Researcher: The target is the hypersensitive response-inducing protein from Leotiomycetes.

Target sequence: MRLTTTTTTTSIFTLLLSTTSAAPAPQTTVTPGAPTPWSVTDFKFGCSPAGCTYDFSISGPFTGGVGPAFSTSCSGSDLQNKMVPCAKPEILANLVPTDKGLVLQVNRFEPQSNGDTAVMSGNATAAPSGEPAFESFTIEAHSYGVIIS

Starting binder: NESEKERKARLRKQIKEVKEFIEQASIMLTDALERLESGEGDAEETMEWIEFGLRLLKVLMKRLKELKEELAQ

A model of the two together, with the target as the first chain:
């Protein structure tokens, strides 16, 4: 656990925190994909006077998913709306407090051999309001598309 | 047939998305630089992620400029 490495500040760009389902405007053939399941396991969430922390493992895609398989661990502190890199830094996570509970958002940036970047994103409720966090759940990830170099 | 209003709305949405990806590319790059500075992890692998973050940021910034120019038309 590297708490000091997870405190990256991104406040300069926080004005544009909302994630959309639309691909960034690469004009190449982006096939809207079927949702790709990513598996979250060992999800832990806890709060103390010093703040809230979370950690989990995530893996996918499985058969029929988009992109090569991956497996990593992610952790963060505080419930601020900011993305935090996982152990694999091309995968970023954000635990977002909402009126309906805590929503885990995950983005995956994948370098392609031709220099392009594939982008996948998904979210799922990790802890409904008034209920304990789920220890395991699925994120249905969707393709944003390919960013052409 | 896309109206002028619809075109501008689409472009503004695309600009917002690119700005969000620029922010995330910047976060990845900053984190990799901090790991390299602290000596955490494999240095060669970390340098590969720095190179990736720089390339991604360059492409996204170029795309942002193109979208802003198109919106101004």
């Amino acid at each position: 656990m590297r708490l000091t490495t997870t405190t990256t500040t991104t406040s300069i760009f926080t004005l544009l925190l909302s994630t959309t389902s639309a691909a960034p405007a690469p004009q190449t053939t982006v096939t809207p994909g079927a949702p790709t399941p990513w598996s979250v396991t060992d999800f832990k969430f806890g709060c103390s006077p010093a703040g809230c922390t979370y950690d989990f493992s995530i893996s996918g895609p499985f058969t029929g998913g988009v992109g090569p398989a991956f497996s990593t661990s992610c952790s963060g502190s505080d419930l601020q709306n900011k993305m935090v890199p996982c152990a694999k830094p091309e995968i970023l996570a954000n635990l977002v407090p909402t009126d309906k509970g805590l929503v885990l958002q995950v983005n995956r940036f994948e370098p392609q051999s031709n220099g392009d970047t594939a982008v996948m994103s998904g979210n799922a409720t990790a802890a409904p309001s008034g209920e304990p966090a789920f220890e395991s759940f699925t994120i249905e990830a969707h393709s944003y598309g390919v960013i052409i170099s | 047939n896309e109206s002028e209003k619809e075109r501008k709305a689409r472009l503004r949405k695309q600009i917002k998305e690119v700005k969000e990806f620029i922010e995330q590319a910047s976060i990845m790059l900053t984190d990799a630089l901090e790991r390299l500075e602290s000596g955490e992890g494999d240095a060669e692998e970390t340098m590969e992620w720095i190179e990736f973050g720089l390339r991604l940021l360059k492409v996204l910034m170029k795309r942002l400029k193109e979208l802003k120019e198109e919106l101004a038309q």

Modeller: All the structures and outcomes here are computed from predicted interfaces rather than measured.

Researcher: Is a design with E34D, E40D and V59Y better, worse or tied with the starting binder?

Modeller: Worse, by prediction. The binder's E34 and E40 have no lasting target contact, while V59, on its second helix, rests against target S149. Tyrosine may be awkward there, but the mutant cannot be placed reliably and no mutation is isolated. The starting binder remains the parent sequence.

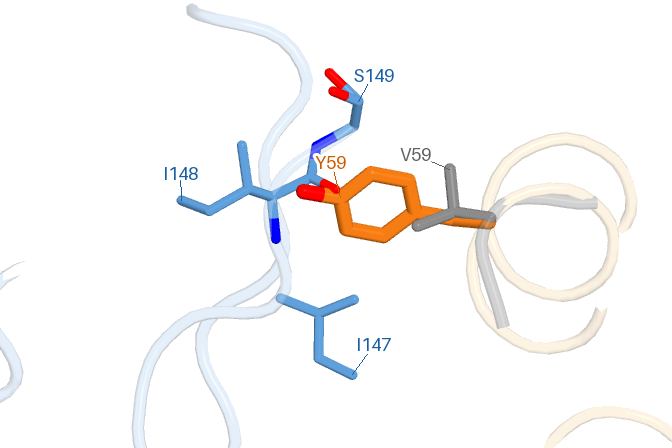
V59Y, laid onto the parent's pose near target I147, I148 and S149, with the old side chain gray, the new one orange and target residues blue. Dashes in these pictures mark polar contacts in a single prediction; the description keeps to bonds found in a majority of the models.

Researcher: Does W49D bind less well than the parent sequence?

Modeller: Yes, it is predicted to bind less well. The binder's W49, on helix 2, covers target P89, E90 and P111, and with aspartate no dependable pose emerges. Proline rings pair well with aromatic faces, so this parent probably relies on a surface that a small acid cannot supply.

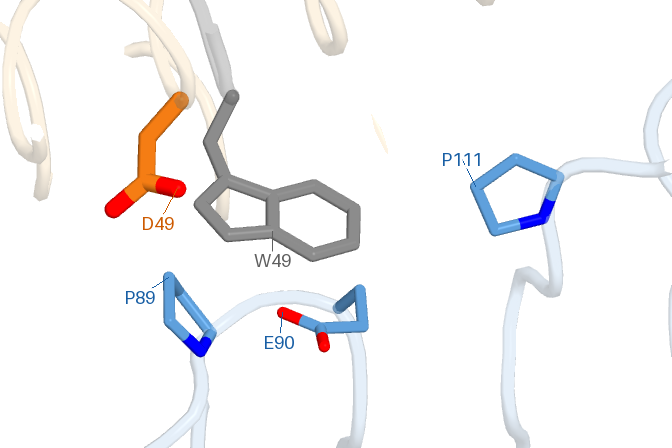
W49D beside target P89, E90 and P111.

Researcher: Do E40Y, F52Y and L56E together sacrifice binding strength?

Modeller: Yes, predicted strength falls sharply, and the pose becomes uncertain. Binder E40 lies in a loop without steady contact, but F52 meets target F109, P111 and T117, and L56 meets F109, T117 and I147. Burying a charge in that largely nonpolar patch is a plausible cost, although the tyrosines could contribute.

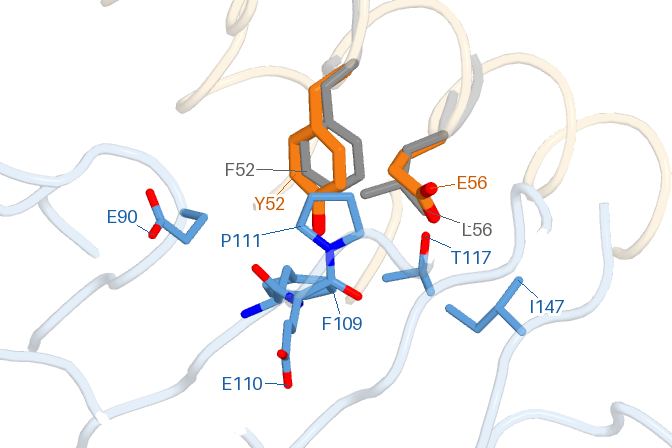
F52Y and L56E, laid onto the parent's pose near target F109, P111, T117 and I147.

Researcher: Does a design with K16S, T30P and L67F hold the target more tightly?

Modeller: Seemingly not; its modelled grip loosens. None of these binder positions contacts the target steadily before or after, yet the pose shifts. Proline interrupts a helix's backbone hydrogen bonds, so T30P may distort helix 1, but the contacts themselves offer no explanation.

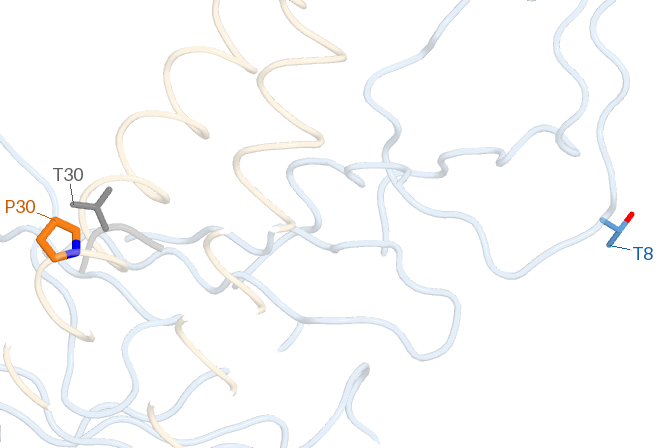
T30P, with target T8 nearby.

Researcher: Does L56W improve recognition of the target?

Modeller: No, predicted recognition is much worse. The binder's leucine fits against target F109, T117 and I147, whereas the tryptophan design has no trustworthy placement. Both residues are hydrophobic, so the likely problem is bulk: this spot appears to suit a compact nonpolar side chain.

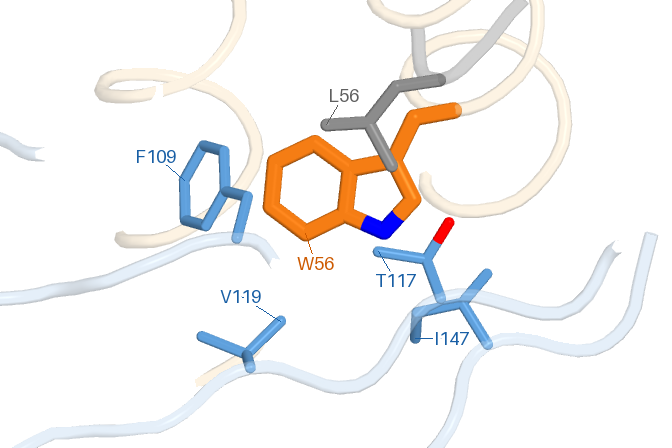
L56W among target F109, T117, V119 and I147.

Researcher: How would you label M28E, D31S and L60I together: better, worse or a tie?

Modeller: Far worse in the prediction, with no reliable pose. In the parent sequence, M28 touches target P89, E90 and F109, D31 touches P85, and L60 touches I147. M28E puts an acid beside the target's acidic E90, which could repel it, but all three mutations alter interface residues and any might matter.

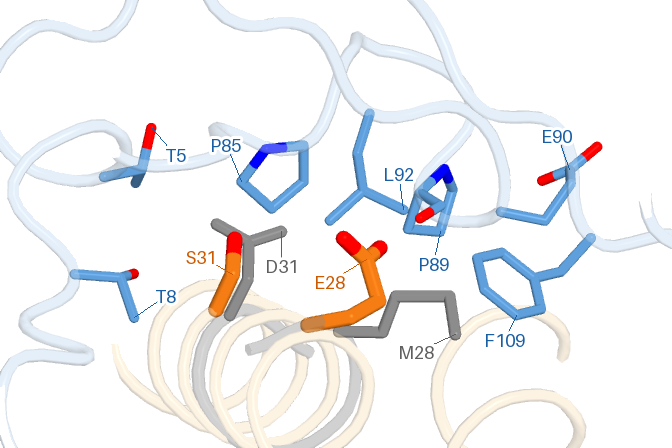
M28E and D31S, laid onto the parent's pose near target P85, P89, E90, L92 and F109.

Researcher: Does the design with F21A, E23Y and L67F bind less well?

Modeller: Yes, weaker binding is expected. The binder's F21, on helix 1, nestles against target F109, V119 and Y144; alanine only grazes F109, and the pose moves. Binder positions 23 and 67 make no steady contact either way. Losing the aromatic ring is the natural suspect, though it is not tested alone.

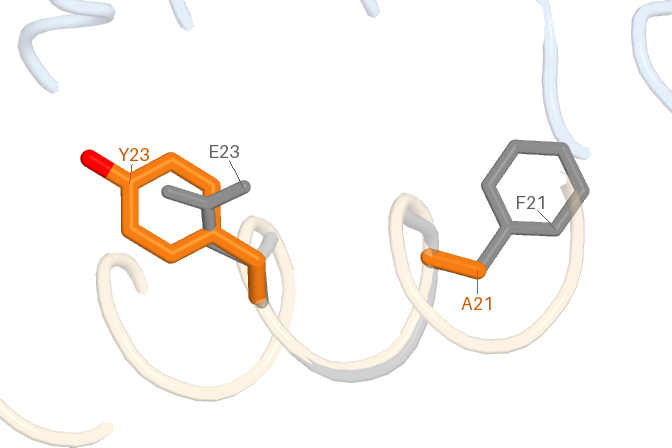
F21A and E23Y, with the old binder laid onto the new pose and no target residue close enough to draw.

Researcher: Does E17V sacrifice binding strength?

Modeller: No, predicted strength improves greatly. The binder's E17 has no stable contact, but valine at this helix 1 position reaches target F13 and Y144. The pose shifts, binder E20 gains a hydrogen bond to Y144, and F21 picks up target I147. Replacing a charge with a small hydrophobic group probably lets the helix settle against these aromatic rings. This becomes the parent sequence.

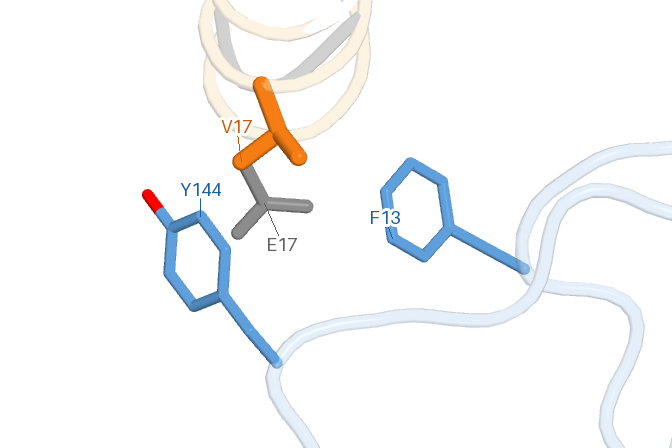
E17V near target F13 and Y144, with the old binder laid onto the new pose.

Researcher: Do M28F, W49D and V59R give a tighter hold?

Modeller: Seemingly not; the computed grip is far looser, and the placement is unclear. In this parent, M28 meets target P89, E90, L92 and F109, W49 meets P89 and E90, and V59 meets I147 and S149. W49D is already costly alone in the starting binder and may be again, but the three effects cannot be separated.

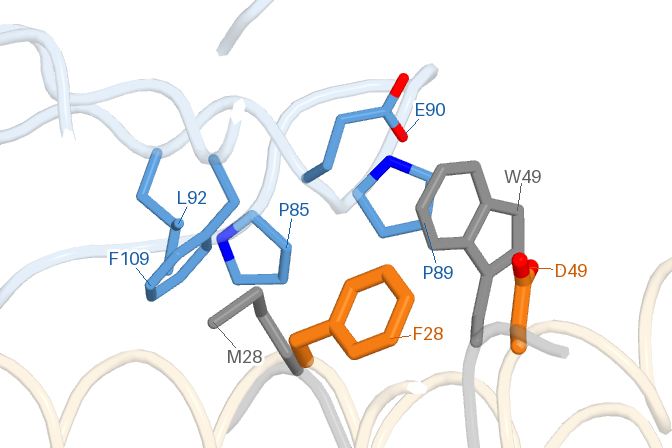
M28F and W49D near target P85, P89, E90, L92 and F109.

Researcher: Do Q24L, M28F and L56I improve recognition?

Modeller: Yes, modelled recognition improves. Binder L24 gives up glutamine's hydrogen bond to target N107 but lies against M83, L92, N107 and F109, a mostly greasy pocket that should suit leucine. F28 keeps P89, E90 and F109 while losing L92, and I56 keeps F109 and I147 while losing T117.

The pose also adjusts: binder I27 gains target M83, R35 gains P89, and F21 leaves F109. No single mutation can take the credit, and all three pass into the new parent sequence.

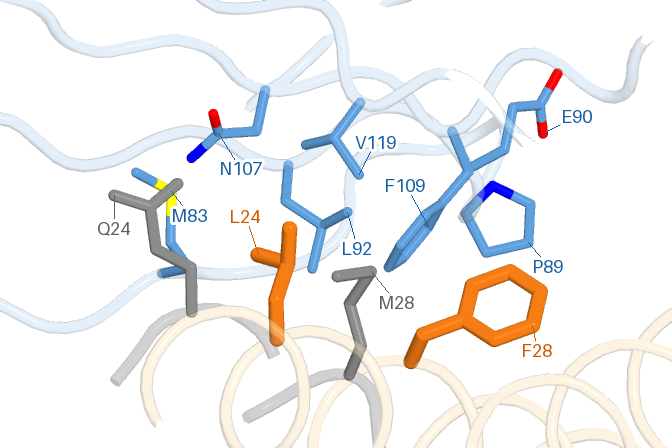
Q24L and M28F against target M83, P89, E90, L92, N107 and F109.

Researcher: Better, worse or a tie for V18T, W49D and R63S?

Modeller: Better, according to the prediction, so all three are carried forward. Binder position 18 has no steady contact either way, and position 63 trades a glancing touch of target Q27 for one of A25. D49 only brushes target P89. As the pose shifts, binder L24 loses target L92, and R35 loses its hydrogen bonds to the backbone of C86 and A87.

These contacts do not explain the gain. However, W49's reach has already shrunk to P89 alone in the preceding parent, which may be why giving it up is now tolerated.

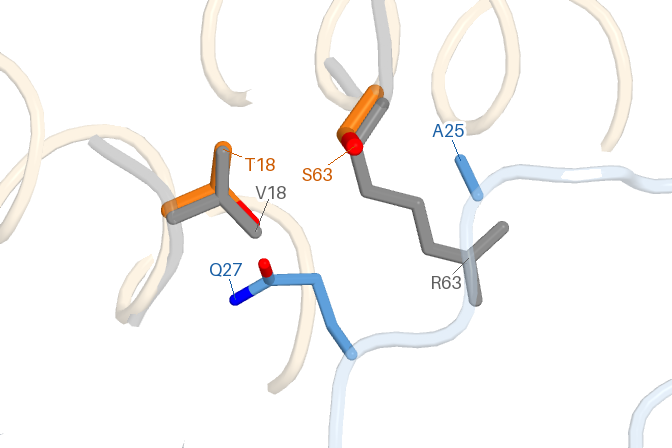
R63S and V18T, with target A25 and Q27 drawn and the old binder laid onto the new pose.

Researcher: Does a design with D31V, V59R and E66Q bind less well?

Modeller: No, it is predicted to bind about as well, and the parent sequence stays. Binder V31 still touches target P85, and Q66 loses glutamate's faint contact with A25. R59 keeps I147, adds S149 and hydrogen bonds to the backbone of G115.

Elsewhere, binder R35 regains its backbone bonds and D49 sits more firmly on target P89, but E20 loses packing with Y144, I27 with M83 and I56 with I147. The gains and losses may cancel.

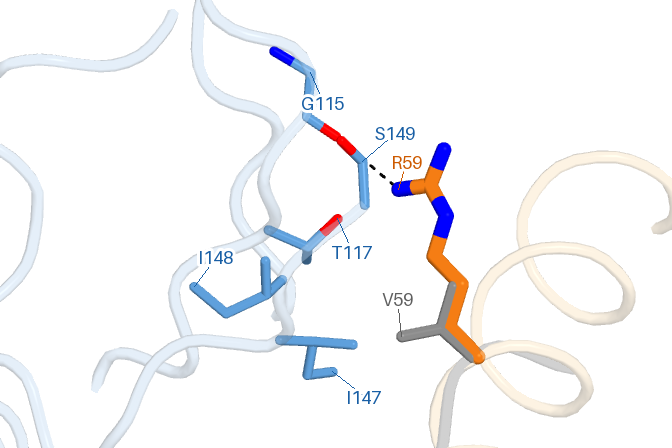
V59R near target G115, T117, I147, I148 and S149, with the old binder laid onto the new pose.

Researcher: Is binding strength sacrificed with Q14L, D31V and E70Q?

Modeller: Yes, a great deal of predicted strength is lost. Binder L14 newly reaches target T29, Q70 meets A23 and hydrogen bonds to the backbone of P24, and V31 adds P89 to P85. Binder V17 and R35 also gain contacts, while I27 loses target M83. The contacts do not account for so large a drop; touching more of the target is no guarantee of a better design.

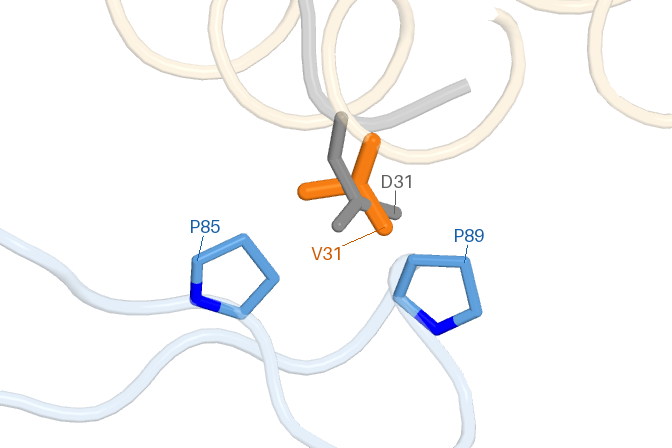
D31V beside target P85 and P89.

Researcher: Does the design with F21A, L24V and V59H hold on more tightly?

Modeller: Seemingly not; its predicted grip is much looser. Binder F21 lies against target V119, Y144, G145 and I147, and alanine keeps none of them. V24 exchanges M83 for L92 while retaining N107 and F109, and H59 leaves I147 and merely skims I148.

The pose moves, separating binder E20 from target Y144 and F52 from P111. Both designs containing F21A fare worse, suggesting that the ring is an anchor, though neither isolates it.

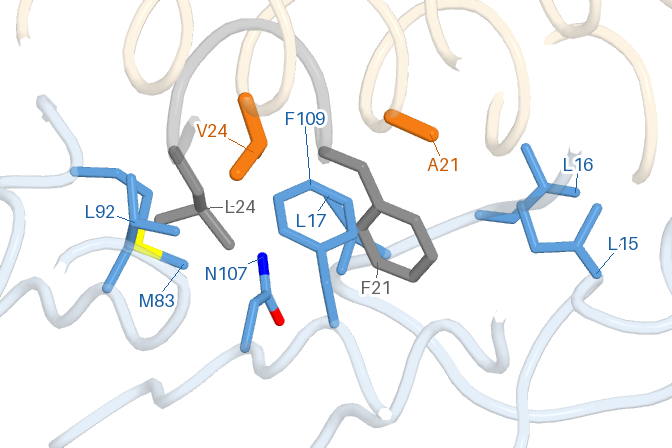
L24V and F21A, with target M83, L92, N107 and F109 among the residues drawn.

Researcher: Does D31V alone improve recognition?

Modeller: No, computed recognition worsens greatly. Aspartate and valine at this helix 1 position both touch target P85, so the contacts do not show why. Valine may suit the helix less well, or the charge may matter. D31V could therefore underlie the drop seen with Q14L and E70Q, although its tie alongside V59R and E66Q shows that the cost depends on context.

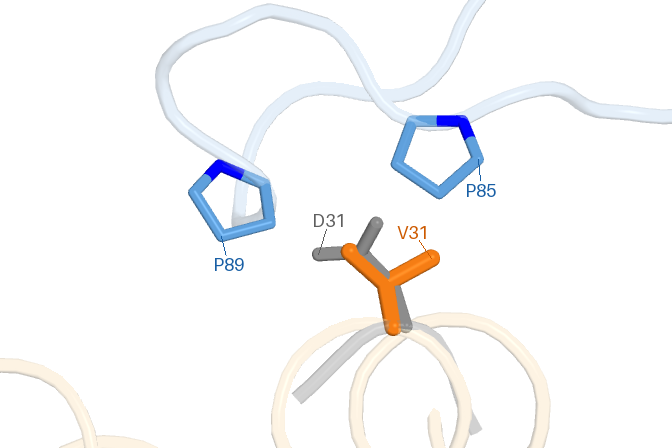
D31V next to target P85 and P89.

Researcher: Would you call K13Y, I27Y and E70D better, worse or a tie?

Modeller: A predicted tie, leaving the parent sequence in place. Binder Y27 keeps target M83 and P85 and swaps L92 for K82. Y13 makes a fleeting new contact with Y144, position 70 remains unengaged, and the shifted pose brings binder V59 to target S149. Position 27 seems to have room for a ring, with no evident benefit in this combination.

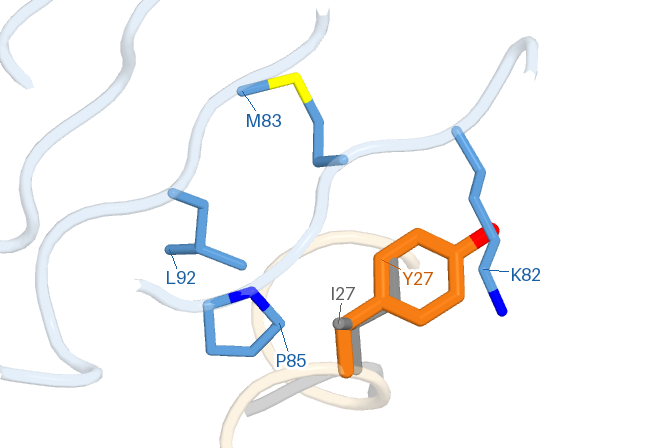
I27Y near target K82, M83, P85 and L92.

Researcher: Does V59R by itself bind less well?

Modeller: No, it is expected to do about equally well, so it is not adopted. The binder's valine touches target I147, whereas arginine meets S149 and hydrogen bonds to the backbone of G115. The flexible side chain appears to trade a hydrophobic contact for a polar one of similar worth.

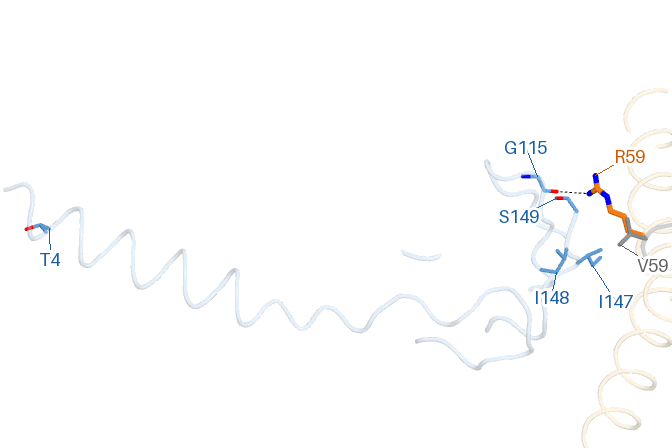
V59R near target G115, I147, I148 and S149.

Researcher: Which design is best overall?

Modeller: The one carrying E17V, V18T, Q24L, M28F, W49D, L56I and R63S. It has a confidently modelled interface and is predicted to bind far better than the starting binder.

Final binder: NESEKERKARLRKQIKVTKEFIELASIFLTDALERLESGEGDAEETMEDIEFGLRILKVLMKSLKELKEELAQ

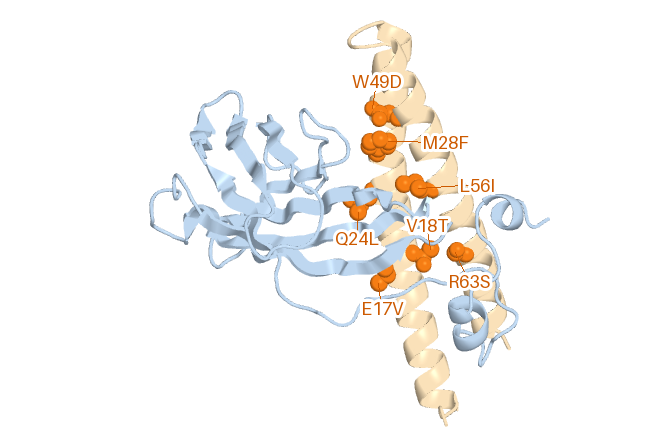
The whole final complex, with the target pale blue, the binder pale orange and side chains that differ from the start as orange spheres.

Researcher: What does this target want from a binder?

Modeller: The predictions favor two helices covering a largely hydrophobic surface of target strands and neighboring loops. On helix 1, they favor a small nonpolar residue at 17 against target Y144, the clearest single gain, with E20 hydrogen bonding to that tyrosine. An aromatic ring at 21 covers V119, Y144, G145 and I147. Leucine at 24 meets M83, N107 and F109, while hydrophobic residues at 27 and 28 cover M83, P85, P89, E90 and L92. Aspartate is preferred to valine at 31.

On helix 2, the favored designs keep F52 against target F109, P111 and T117, leucine or isoleucine at 56 against F109 and I147, and L60 against I147. Position 59 accepts valine or arginine, and tryptophan at 49 seems to matter only in the earlier poses.

The predictions disfavor tryptophan at 56 and, on weaker evidence from combined mutations, acids at 28 or 56, alanine at 21 and proline within helix 1. They reward a close fit on this central surface more consistently than extra contacts around its edges.